# Antibody loops against ribosomal protein S24e

The target is the archaeal 30S ribosomal protein S24e.

Target (residues written without a prefix): MEIIDRKDNPLLNRVEMRFVWNHEGKATPTRREMVEAAAKSEPNAKKELTYIKDVRTVFGKGRTEGIALIYSSAESASMEPSYVSARHKDLFEESPSESKESTE

Starting antibody Fv (heavy chain H: and light chain L:, each numbered sequentially): VH: DVQLKQSGSSLVQPSQSLSVTCTVSGFSLTSYQVHWVRQSPGKGLEWLGVIYGSGKTDYNAAFISRLSITKDNSKSQVFFKMNSLQARDTAIYYCARDVSSSGNLTGMDYWGQGTSVTVSS VL: DIQVTQTPSSLSASLGGKVTITCKTSQDVGFFLAWYQHKPGKGPRLLIHYINILEPGIPSRFSGSGSGRDYSFSISNLEPEDIATYYCLQLYDGGTFGGGTKLEIK

In silico complex, binder last:
């Protein structure tokens, strides 16, 4: 992931980043992969408070562009439109274990 | 100290081929893309093609039938060859480095000095 | 094959003024749009890449904006050194330069 630019938005308590991603010869990155990469590029970012939007992939060229929004708190993140939040729901939830032991 | 130094011919007869060698320094051809662009006296700038760090190429459709871009990574050289030149191909030909080292095409920040090519009858 | 229509083809403006040049593309080129300055006897100079990111050493009076198929480039506080031909370049699919805009200062 290449970060094109970074802007602090103190009114919305978030960092806004434009990014491009070259994945020629590889699968298109998933939303989870983009969230993880964006959060890794920003100090103290929490992936649970990181949202990817306006994603666009150049098919046949292996290039993806988009916008990452990194909120400082869950309260600030609640301002996201519901359709954006729905796309990020459960990205980092732990699945129930197959070996869910008895409580015994 | 990124540099691109061009060589090659400057006077070509109609239907002959043009060959230009672009020798680069200060960056690796395995990481950066190199574009070719020409400037015609009456037409301004034309994008001709690009060779990627991987060695893949992408060409302007108007030139694809007569254009070949290759490279030698170990010699830091990019080779431009265009066949079947006509008077309309009289131009200054440039190699230029793409800004991006990530495989994206972003823009050309460093340019060769240009190779002036005249196609005479 | 992406076509780029750049307007106007020529422009005359006063010192200290502001000018705006536009490029329209035949399809959405996303972030992959750059702007060049070209002066006679010199090679092209990259001013802006990724729509609005200034190259190092380029004065802040140069700016870019746009999205989709419509992109704009502006120069404010025009100086005599700004006399040049300006080009946009799309790099979304291959490359296509606009037709250029010759800027003169009156």
């Amino acid at each position: 992931m290449e970060i094109i630019d970074r802007k602090d938005n103190p009114l919305l308590n978030r960092v806004e980043m434009r990014f491009v991603w070259n994945h020629e010869g590889k699968a298109t990155p998933t939303r989870r992969e983009m969230v993880e990469a964006a959060a890794k590029s920003e100090p103290n970012a929490k992936k649970e408070l990181t949202y990817i939007k306006d994603v666009r992939t150049v098919f046949g060229k292996g290039r993806t562009e988009g916008i990452a929004l990194i909120y400082s708190s869950a309260e600030s993140a609640s301002m996201e439109p519901s359709y954006v939040s729905a796309r990020h729901k459960d990205l980092f939830e732990e699945s129930p274990s197959e070996s869910k032991e008895s409580t015994e | 100290d990124v540099q691109l130094k061009q060589s090659g011919s400057s006077l070509v007869q109609p239907s002959q081929s043009l060959s230009v060698t672009c020798t680069v320094s200060g960056f690796s051809l395995t990481s950066y893309q190199v574009h070719w662009v020409r400037q015609s006296p009456g037409k301004g700038l034309e994008w001709l093609g690009v060779i990627y760090g991987s060695g893949k190429t992408d060409y302007n459709a108007a030139f694809i039938s007569r254009l070949s871009i290759t490279k030698d990574n170990s010699k830091s050289q990019v080779f431009f060859k265009m066949n079947s030149l006509q008077a309309r191909d009289t131009a200054i030909y440039y190699c230029a480095r793409d800004v991006s080292s990530s495989g994206n095409l972003t823009g050309m920040d460093y340019w060769g000095q240009g190779t002036s090519v005249t196609v005479s009858s | 094959d992406i076509q780029v229509t750049q307007t106007p083809s020529s422009l005359s403006a006063s010192l200290g003024g502001k000018v705006t040049i536009t490029c329209k593309t035949s399809q959405d080129v996303g972030f992959f749009l750059a702007w060049y300055q070209h002066k006679p006897g010199k090679g092209p100079r990259l001013l802006i890449h990724y729509i609005n990111i200034l190259e190092p050493g380029i004065p802040s009076r140069f700016s870019g904006s746009g999205s989709g198929r419509d992109y704009s480039f502006s120069i404010s506080n025009l100086e005599p050194e700004d006399i040049a031909t300006y080009y946009c370049l799309q790099l979304y699919d291959g490359g296509t330069f606009g037709g250029g805009t010759k800027l003169e200062i009156k």

Every structure and binding outcome here is a computed prediction, and none has been measured.

## The CDR-H3 and CDR-L3 loops

Problem: In trial 1, are H:N104R, L:Y92N and L:G94R together predicted to strengthen or weaken binding?

Solution: They are predicted to weaken it greatly, and no reliable complex forms. In the starting design, H:Asn104 hydrogen-bonds to Glu2 and rests on Val20, L:Tyr92 engages Arg56, Val58 and Arg63, and L:Gly94 grazes Lys61. An arginine beside that lysine may be repelled, but we cannot apportion blame among three mutations.

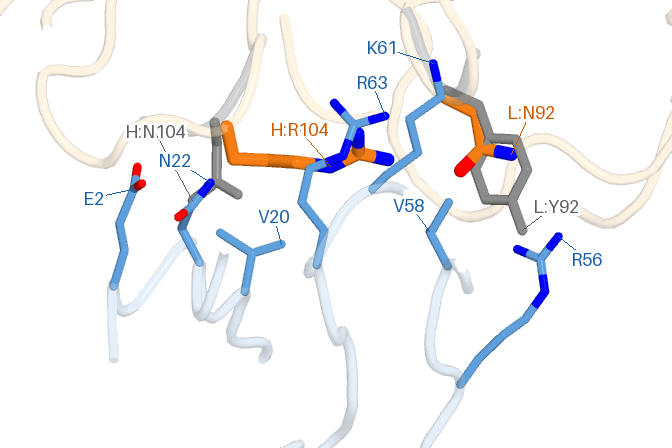
H:N104R and L:Y92N are overlaid on the earlier pose near Glu2, Val20, Arg56 and Arg63, with old side chains gray, new ones orange and target residues blue. Only one of the repeated predictions is pictured each time, with dashes for its possible hydrogen bonds; the text follows the consensus of the predictions, so the two can differ.

Problem: In trial 2, can you say whether the binder is expected to attach better after H:S102L and L:G94D?

Solution: Yes, it is expected to attach better, and both mutations are kept. H:Leu102 trades serine's hydrogen bond to Glu2 for packing against it and adds a backbone hydrogen bond to Asn22. L:Asp94 forms a salt bridge with Lys61, which glycine only brushed. Elsewhere, H:Tyr52 and H:Leu105 reach Arg63, and H:Asn104 bonds to the backbone of Asn22.

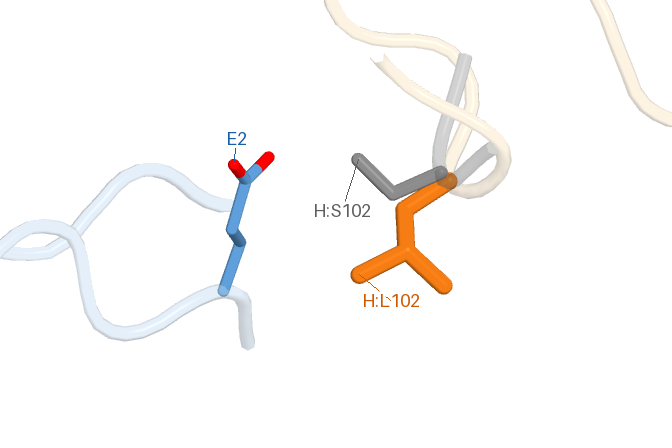
H:S102L is shown beside Glu2.

Problem: For trial 3, true or false: the reversion L:D94G would outperform the best design so far in predicted binding.

Solution: False, it would underperform. The Lys61 salt bridge disappears, along with the contacts of H:Tyr52 and L:Phe32 with Arg63 and the bond from H:Asn104 to Asn22. This isolates a contribution from the aspartate, probably through charge pairing, so L:Asp94 stays.

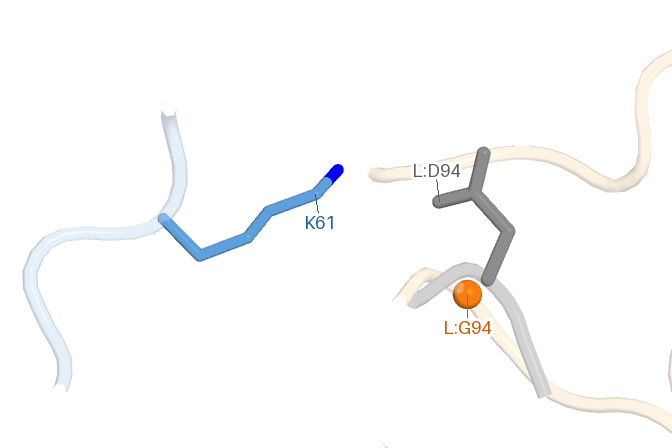
L:D94G is shown beside Lys61.

## The CDR-L2 loop

Problem: In trial 4, does L:I53S improve predicted binding, or is it a liability?

Solution: It is a major predicted liability. L:Ile53 lies against Ile4 and Asp5 on a target strand, whereas serine hardly reaches Ile4. Heavy-chain hydrogen bonds to Asn22 and Arg63 also vanish, suggesting that this nonpolar contact helps seat the whole antibody.

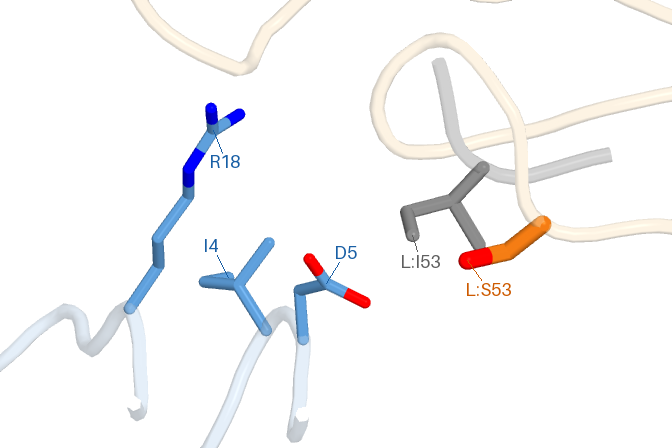
L:I53S is shown with Ile4, Asp5 and Arg18.

Problem: In trial 5, could L:Y50Q cost the binder some of its modelled grip?

Solution: Yes, the modelled grip loosens severely, leaving no dependable pose. L:Tyr50 covers Glu2, Ile4 and Val20, hydrogen-bonds to Glu2 and makes a backbone hydrogen bond with Arg18. Glutamine can form hydrogen bonds too, but presumably cannot replace a broad ring over nonpolar side chains.

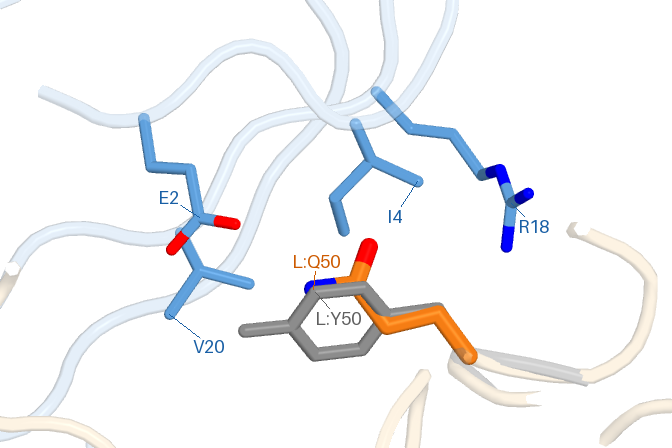
L:Y50Q is overlaid on the earlier pose with Glu2, Ile4, Arg18 and Val20.

## Around Val20, Asn22 and Arg63

Problem: In trial 6, is there any predicted binding benefit from H:S54N with H:N104L?

Solution: None, the pair is a predicted liability. H:Ser54 hydrogen-bonds to Glu24, while its replacement finds no lasting partner. H:Leu104 touches Glu2, Val20, Asn22 and Arg63 but gives up asparagine's hydrogen bonds to Glu2 and Asn22. H:Tyr52, H:Lys56 and H:Leu105 lose contacts too. The added packing seems not to repay these losses, though neither mutation is tested alone.

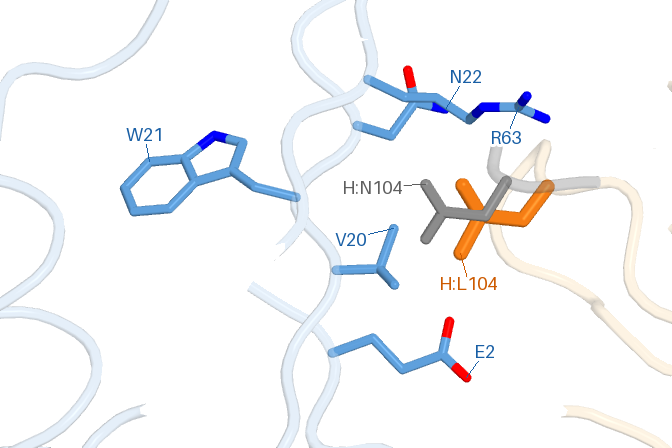
H:N104L is shown among Glu2, Val20, Asn22 and Arg63.

Problem: In trial 7, should we expect H:Y52I with L:I53T to strengthen or weaken binding?

Solution: Expect much weaker binding, with no convincing docked arrangement. Isoleucine lacks the hydroxyl with which H:Tyr52 can bond to Arg63, and threonine offers Ile4 and Asp5 less nonpolar surface than L:Ile53. The latter echoes trial 4, although either mutation could be responsible.

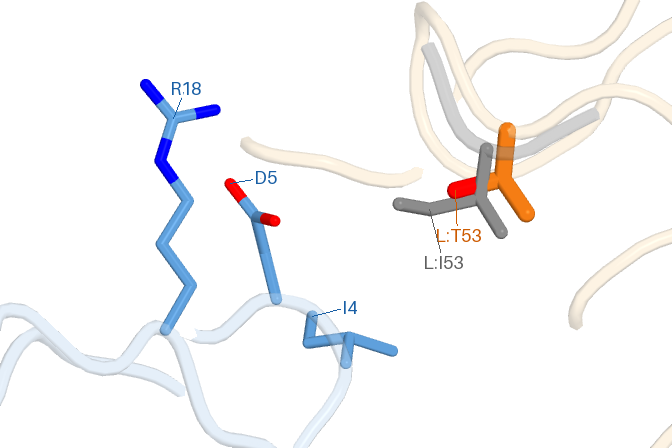
L:I53T is shown with Ile4, Asp5 and Arg18.

Problem: In trial 8, would you say that H:G103I with L:F32W makes the binder attach better in the prediction?

Solution: No, it is predicted to attach far less well, and its placement becomes uncertain. H:Gly103 only skims Asn22 and Arg63, while L:Phe32 fits against Val20, Arg63 and Glu65. Tryptophan may crowd that site, or the branched isoleucine may strain CDR-H3; this trial cannot distinguish the two.

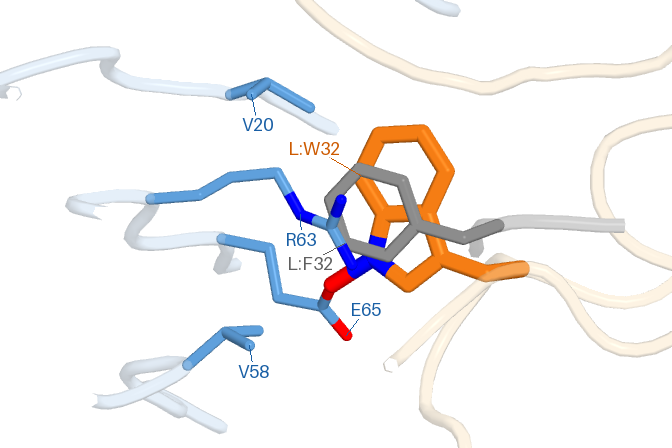
L:F32W is shown with Val20, Val58, Arg63 and Glu65.

Problem: For trial 9, true or false: L:Y92D would beat the best design so far in computed binding.

Solution: True, it comes out ahead and is carried forward. Tyrosine packs against Val58; aspartate instead forms salt bridges with Arg56 and Arg63, keeping the backbone hydrogen bond to Arg63. The two arginines apparently outweigh the like charge of nearby Glu65. New hydrogen bonds link H:Asn104 to Asn22 and L:Val29 to Arg56, while contacts from H:Tyr52 to Arg63, H:Lys56 to Glu24 and H:Asn104 to Glu2 are lost.

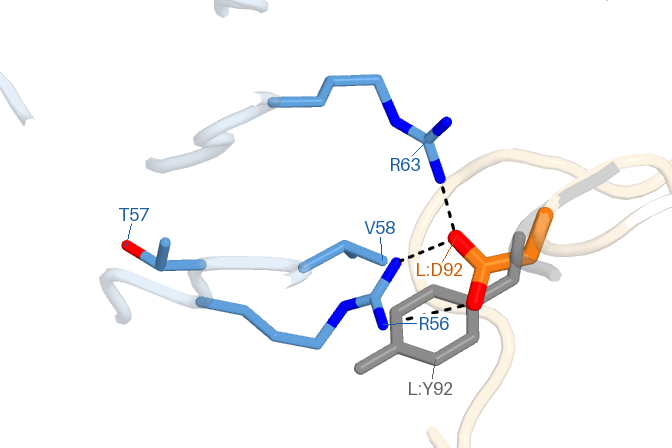
L:Y92D is shown with Arg56, Val58 and Arg63.

## Light-chain contacts and the tip of CDR-H3

Problem: In trial 10, does L:N52S with L:D94P help predicted binding, or hurt it?

Solution: The pair hurts predicted binding. L:Ser52 preserves asparagine's hydrogen bond to Arg18, but L:Pro94 loses the salt bridge to Lys61. H:Tyr52 gains a hydrogen bond to that lysine and L:Asp92 no longer sits close to Glu65, evidently without making up the difference. Given trial 3, losing L:Asp94 is the likelier cause.

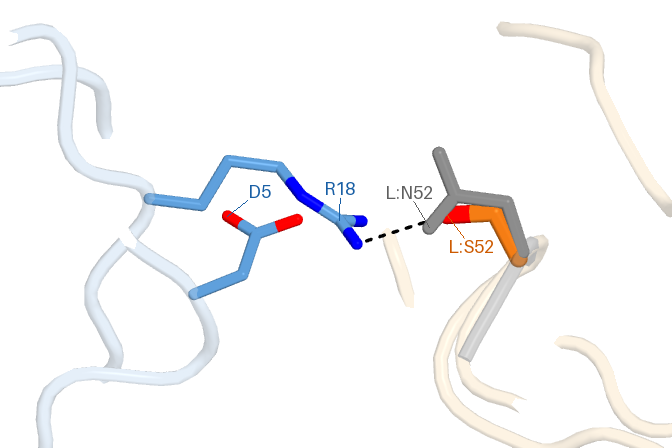
L:N52S is shown with Asp5 and Arg18.

Problem: In trial 11, might H:G103Q loosen the binder's predicted hold?

Solution: No, the predicted hold stays about as before, and the mutation is not adopted. Glycine brushes Asn22, and glutamine merely brushes Asn22 and Glu24. There seems to be room for a longer side chain, but it gains no firm contact here.

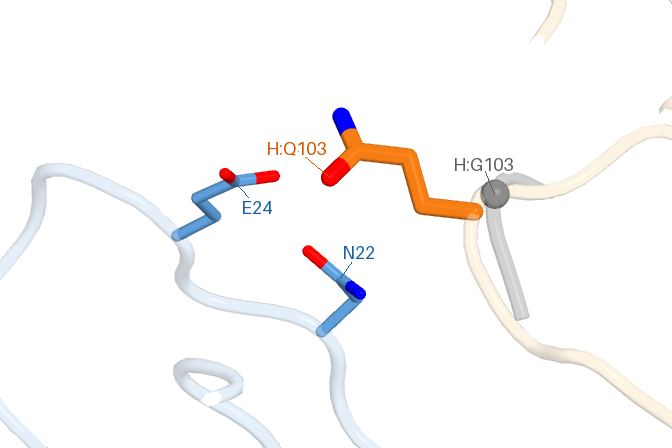
H:G103Q is shown with Asn22 and Glu24.

Problem: In trial 12, does computed binding benefit from H:S100R, L:Y50K and L:D92K?

Solution: No, computed binding suffers badly, and no trustworthy pose emerges. H:Ser100 scarcely meets Glu2, but L:Tyr50 engages Ile4 and Arg18, and L:Asp92 pairs with Arg56 and Arg63. Both lysines would bring positive charge toward target arginines, so repulsion is plausible, though the three effects are entangled.

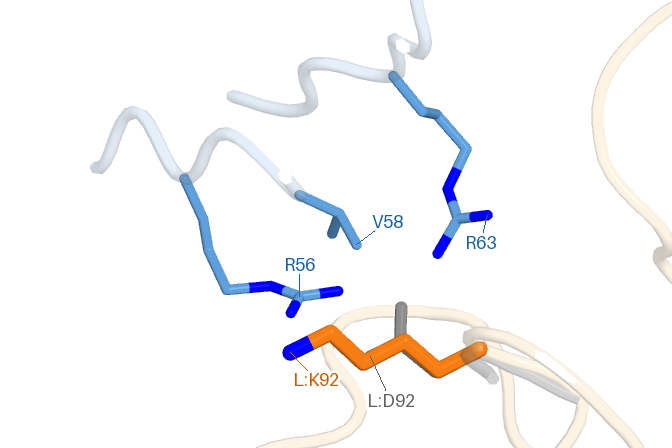
L:D92K is overlaid on the earlier pose with Arg56, Val58 and Arg63.

Problem: In trial 13, are H:L102N, H:G103Q and L:E55L predicted to strengthen or weaken binding?

Solution: They are predicted to strengthen it, and all three are kept. H:Asn102 hydrogen-bonds to Glu2, where leucine only packed, and H:Gln103 now rests against Asn22, which glycine grazed. Position L:55 has no steady target contact before or after, so contacts cannot explain any part it plays. Since H:G103Q alone is neutral, the gain seems to need at least one of its companions.

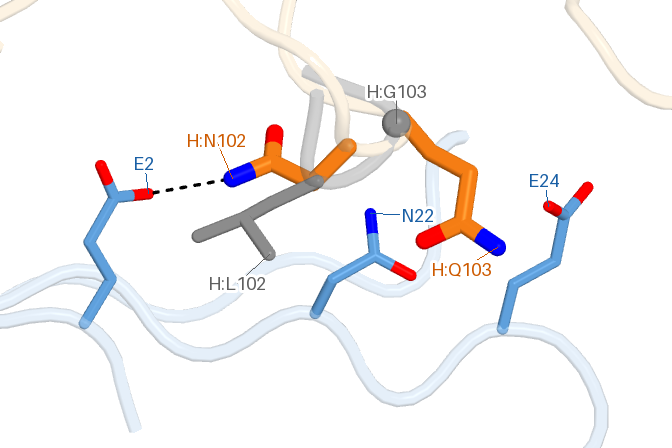
H:L102N and H:G103Q are shown with Glu2, Asn22 and Glu24.

## The target strands around Glu2, Ile4 and Arg18

Problem: In trial 14, can you tell whether the modelled binder attaches better after L:Y50K?

Solution: It attaches far less well in the model, with no credible pose. Tyrosine's packing on Ile4 and backbone bond to Arg18 give way to a flexible, positive side chain. Charge may contribute, but neutral glutamine also fares badly, making loss of the ring the simpler explanation.

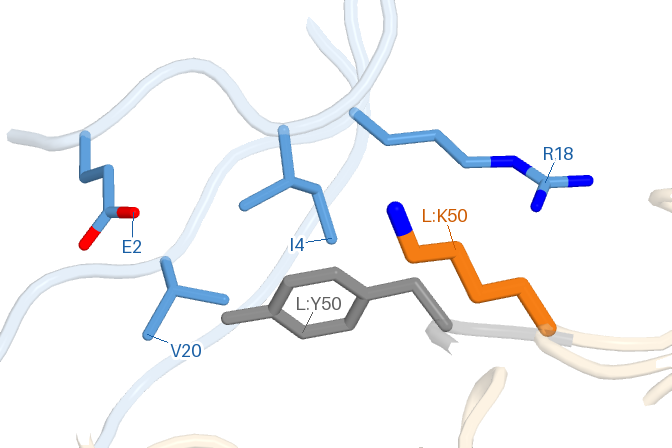
L:Y50K is shown with Glu2, Ile4, Arg18 and Val20.

Problem: For trial 15, true or false: H:S100N would surpass the best design so far in predicted binding.

Solution: False, the two would roughly tie, and serine stays. H:Ser100 has no persistent target contact, and asparagine only just reaches Glu2. A modest polar swap at the rim probably changes too little to matter.

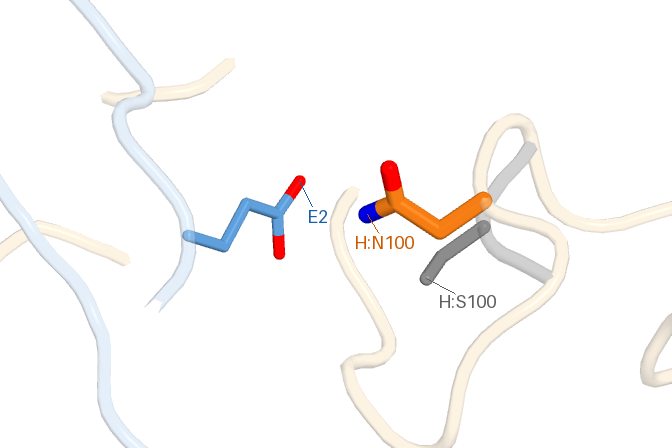
H:S100N is shown beside Glu2.

Problem: In trial 16, do L:F31H, L:I53E and L:D94V improve expected binding, or are they a liability?

Solution: They are expected to be a severe liability, and no well-defined complex results. L:Phe31 spans Ile4, Arg18, Glu65 and Gly66, with a backbone hydrogen bond to Glu65; histidine is smaller and more polar. Glutamate at L:53 would face the like-charged Asp5, on which isoleucine rests. Valine removes the charge of L:Asp94, which by now only grazes Lys61. Any of these could contribute.

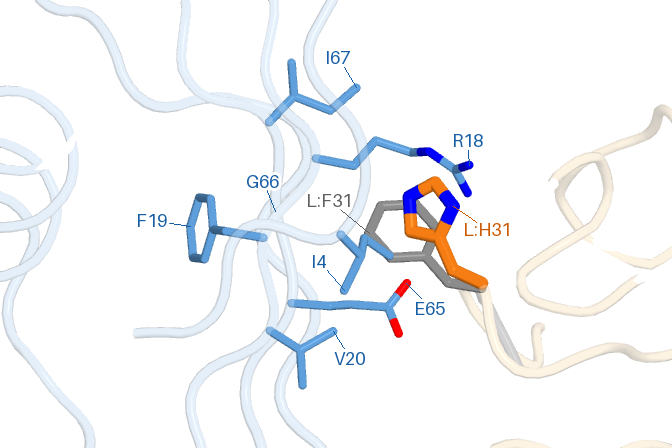
L:F31H is overlaid on the earlier pose with Ile4, Arg18, Val20, Glu65 and Gly66.

Problem: In trial 17, could L:F31L with L:D92V cost the binder some predicted grip?

Solution: Yes, the predicted grip loosens drastically, and the binder finds no reliable position. Leucine keeps the nonpolar character of L:Phe31 but lacks its flat face, while valine cannot make the salt bridges of L:Asp92 with Arg56 and Arg63. Both losses may matter, and neither is isolated.

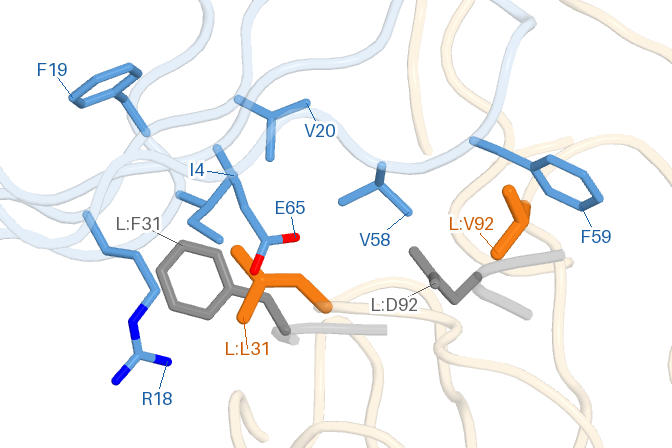
L:F31L and L:D92V are shown with Ile4, Arg18, Val20, Val58 and Glu65.

## The interface as a whole

The best design overall comes from trial 13 and differs from the start by H:S102N, H:G103Q, L:E55L, L:Y92D and L:G94D. Its predicted binding is far better than the starting design's, and its interface is modelled with confidence.

Final design: VH: DVQLKQSGSSLVQPSQSLSVTCTVSGFSLTSYQVHWVRQSPGKGLEWLGVIYGSGKTDYNAAFISRLSITKDNSKSQVFFKMNSLQARDTAIYYCARDVSSNQNLTGMDYWGQGTSVTVSS VL: DIQVTQTPSSLSASLGGKVTITCKTSQDVGFFLAWYQHKPGKGPRLLIHYINILLPGIPSRFSGSGSGRDYSFSISNLEPEDIATYYCLQLDDDGTFGGGTKLEIK

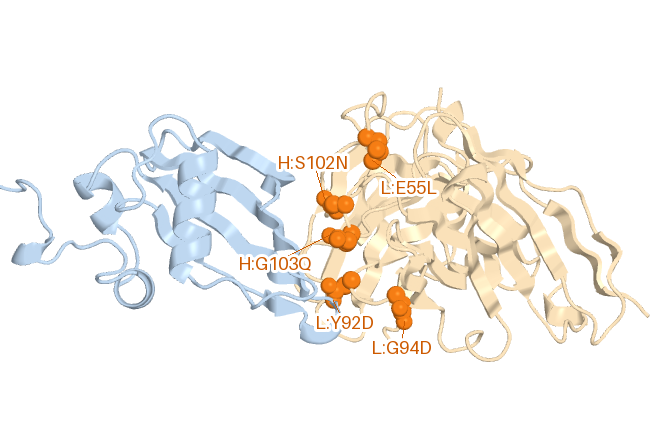
The final complex is shown with the target pale blue, the binder pale orange and the side chains that differ from the start as orange spheres.

The predictions favor aromatic and nonpolar cover for the target's strands. L:Tyr50 on Ile4 and L:Ile53 on Asp5 have the clearest support, from single mutations. L:Phe31 across Ile4, Arg18, Glu65 and Gly66, and L:Phe32 on Val20 and Arg63, also look worth keeping, although they are changed only in combinations.

They also favor acidic side chains facing the target's basic patch. L:Asp92 pairs with Arg56 and Arg63, while L:Asp93 and H:Asp58 pair with Lys61. L:Asp94 helps when tested alone, even though its salt bridge fades in the final model.

Around these sites, the favored design uses polar partners: H:Asn102 for Glu2, H:Gln103 and H:Asn104 for Asn22, H:Lys56 for Glu24 and L:Asn52 for Arg18. The predictions argue against replacing the ring at L:50 with a flexible polar chain, making L:53 small or polar, and, on evidence from combined mutations, placing positive charge at L:92 or L:94.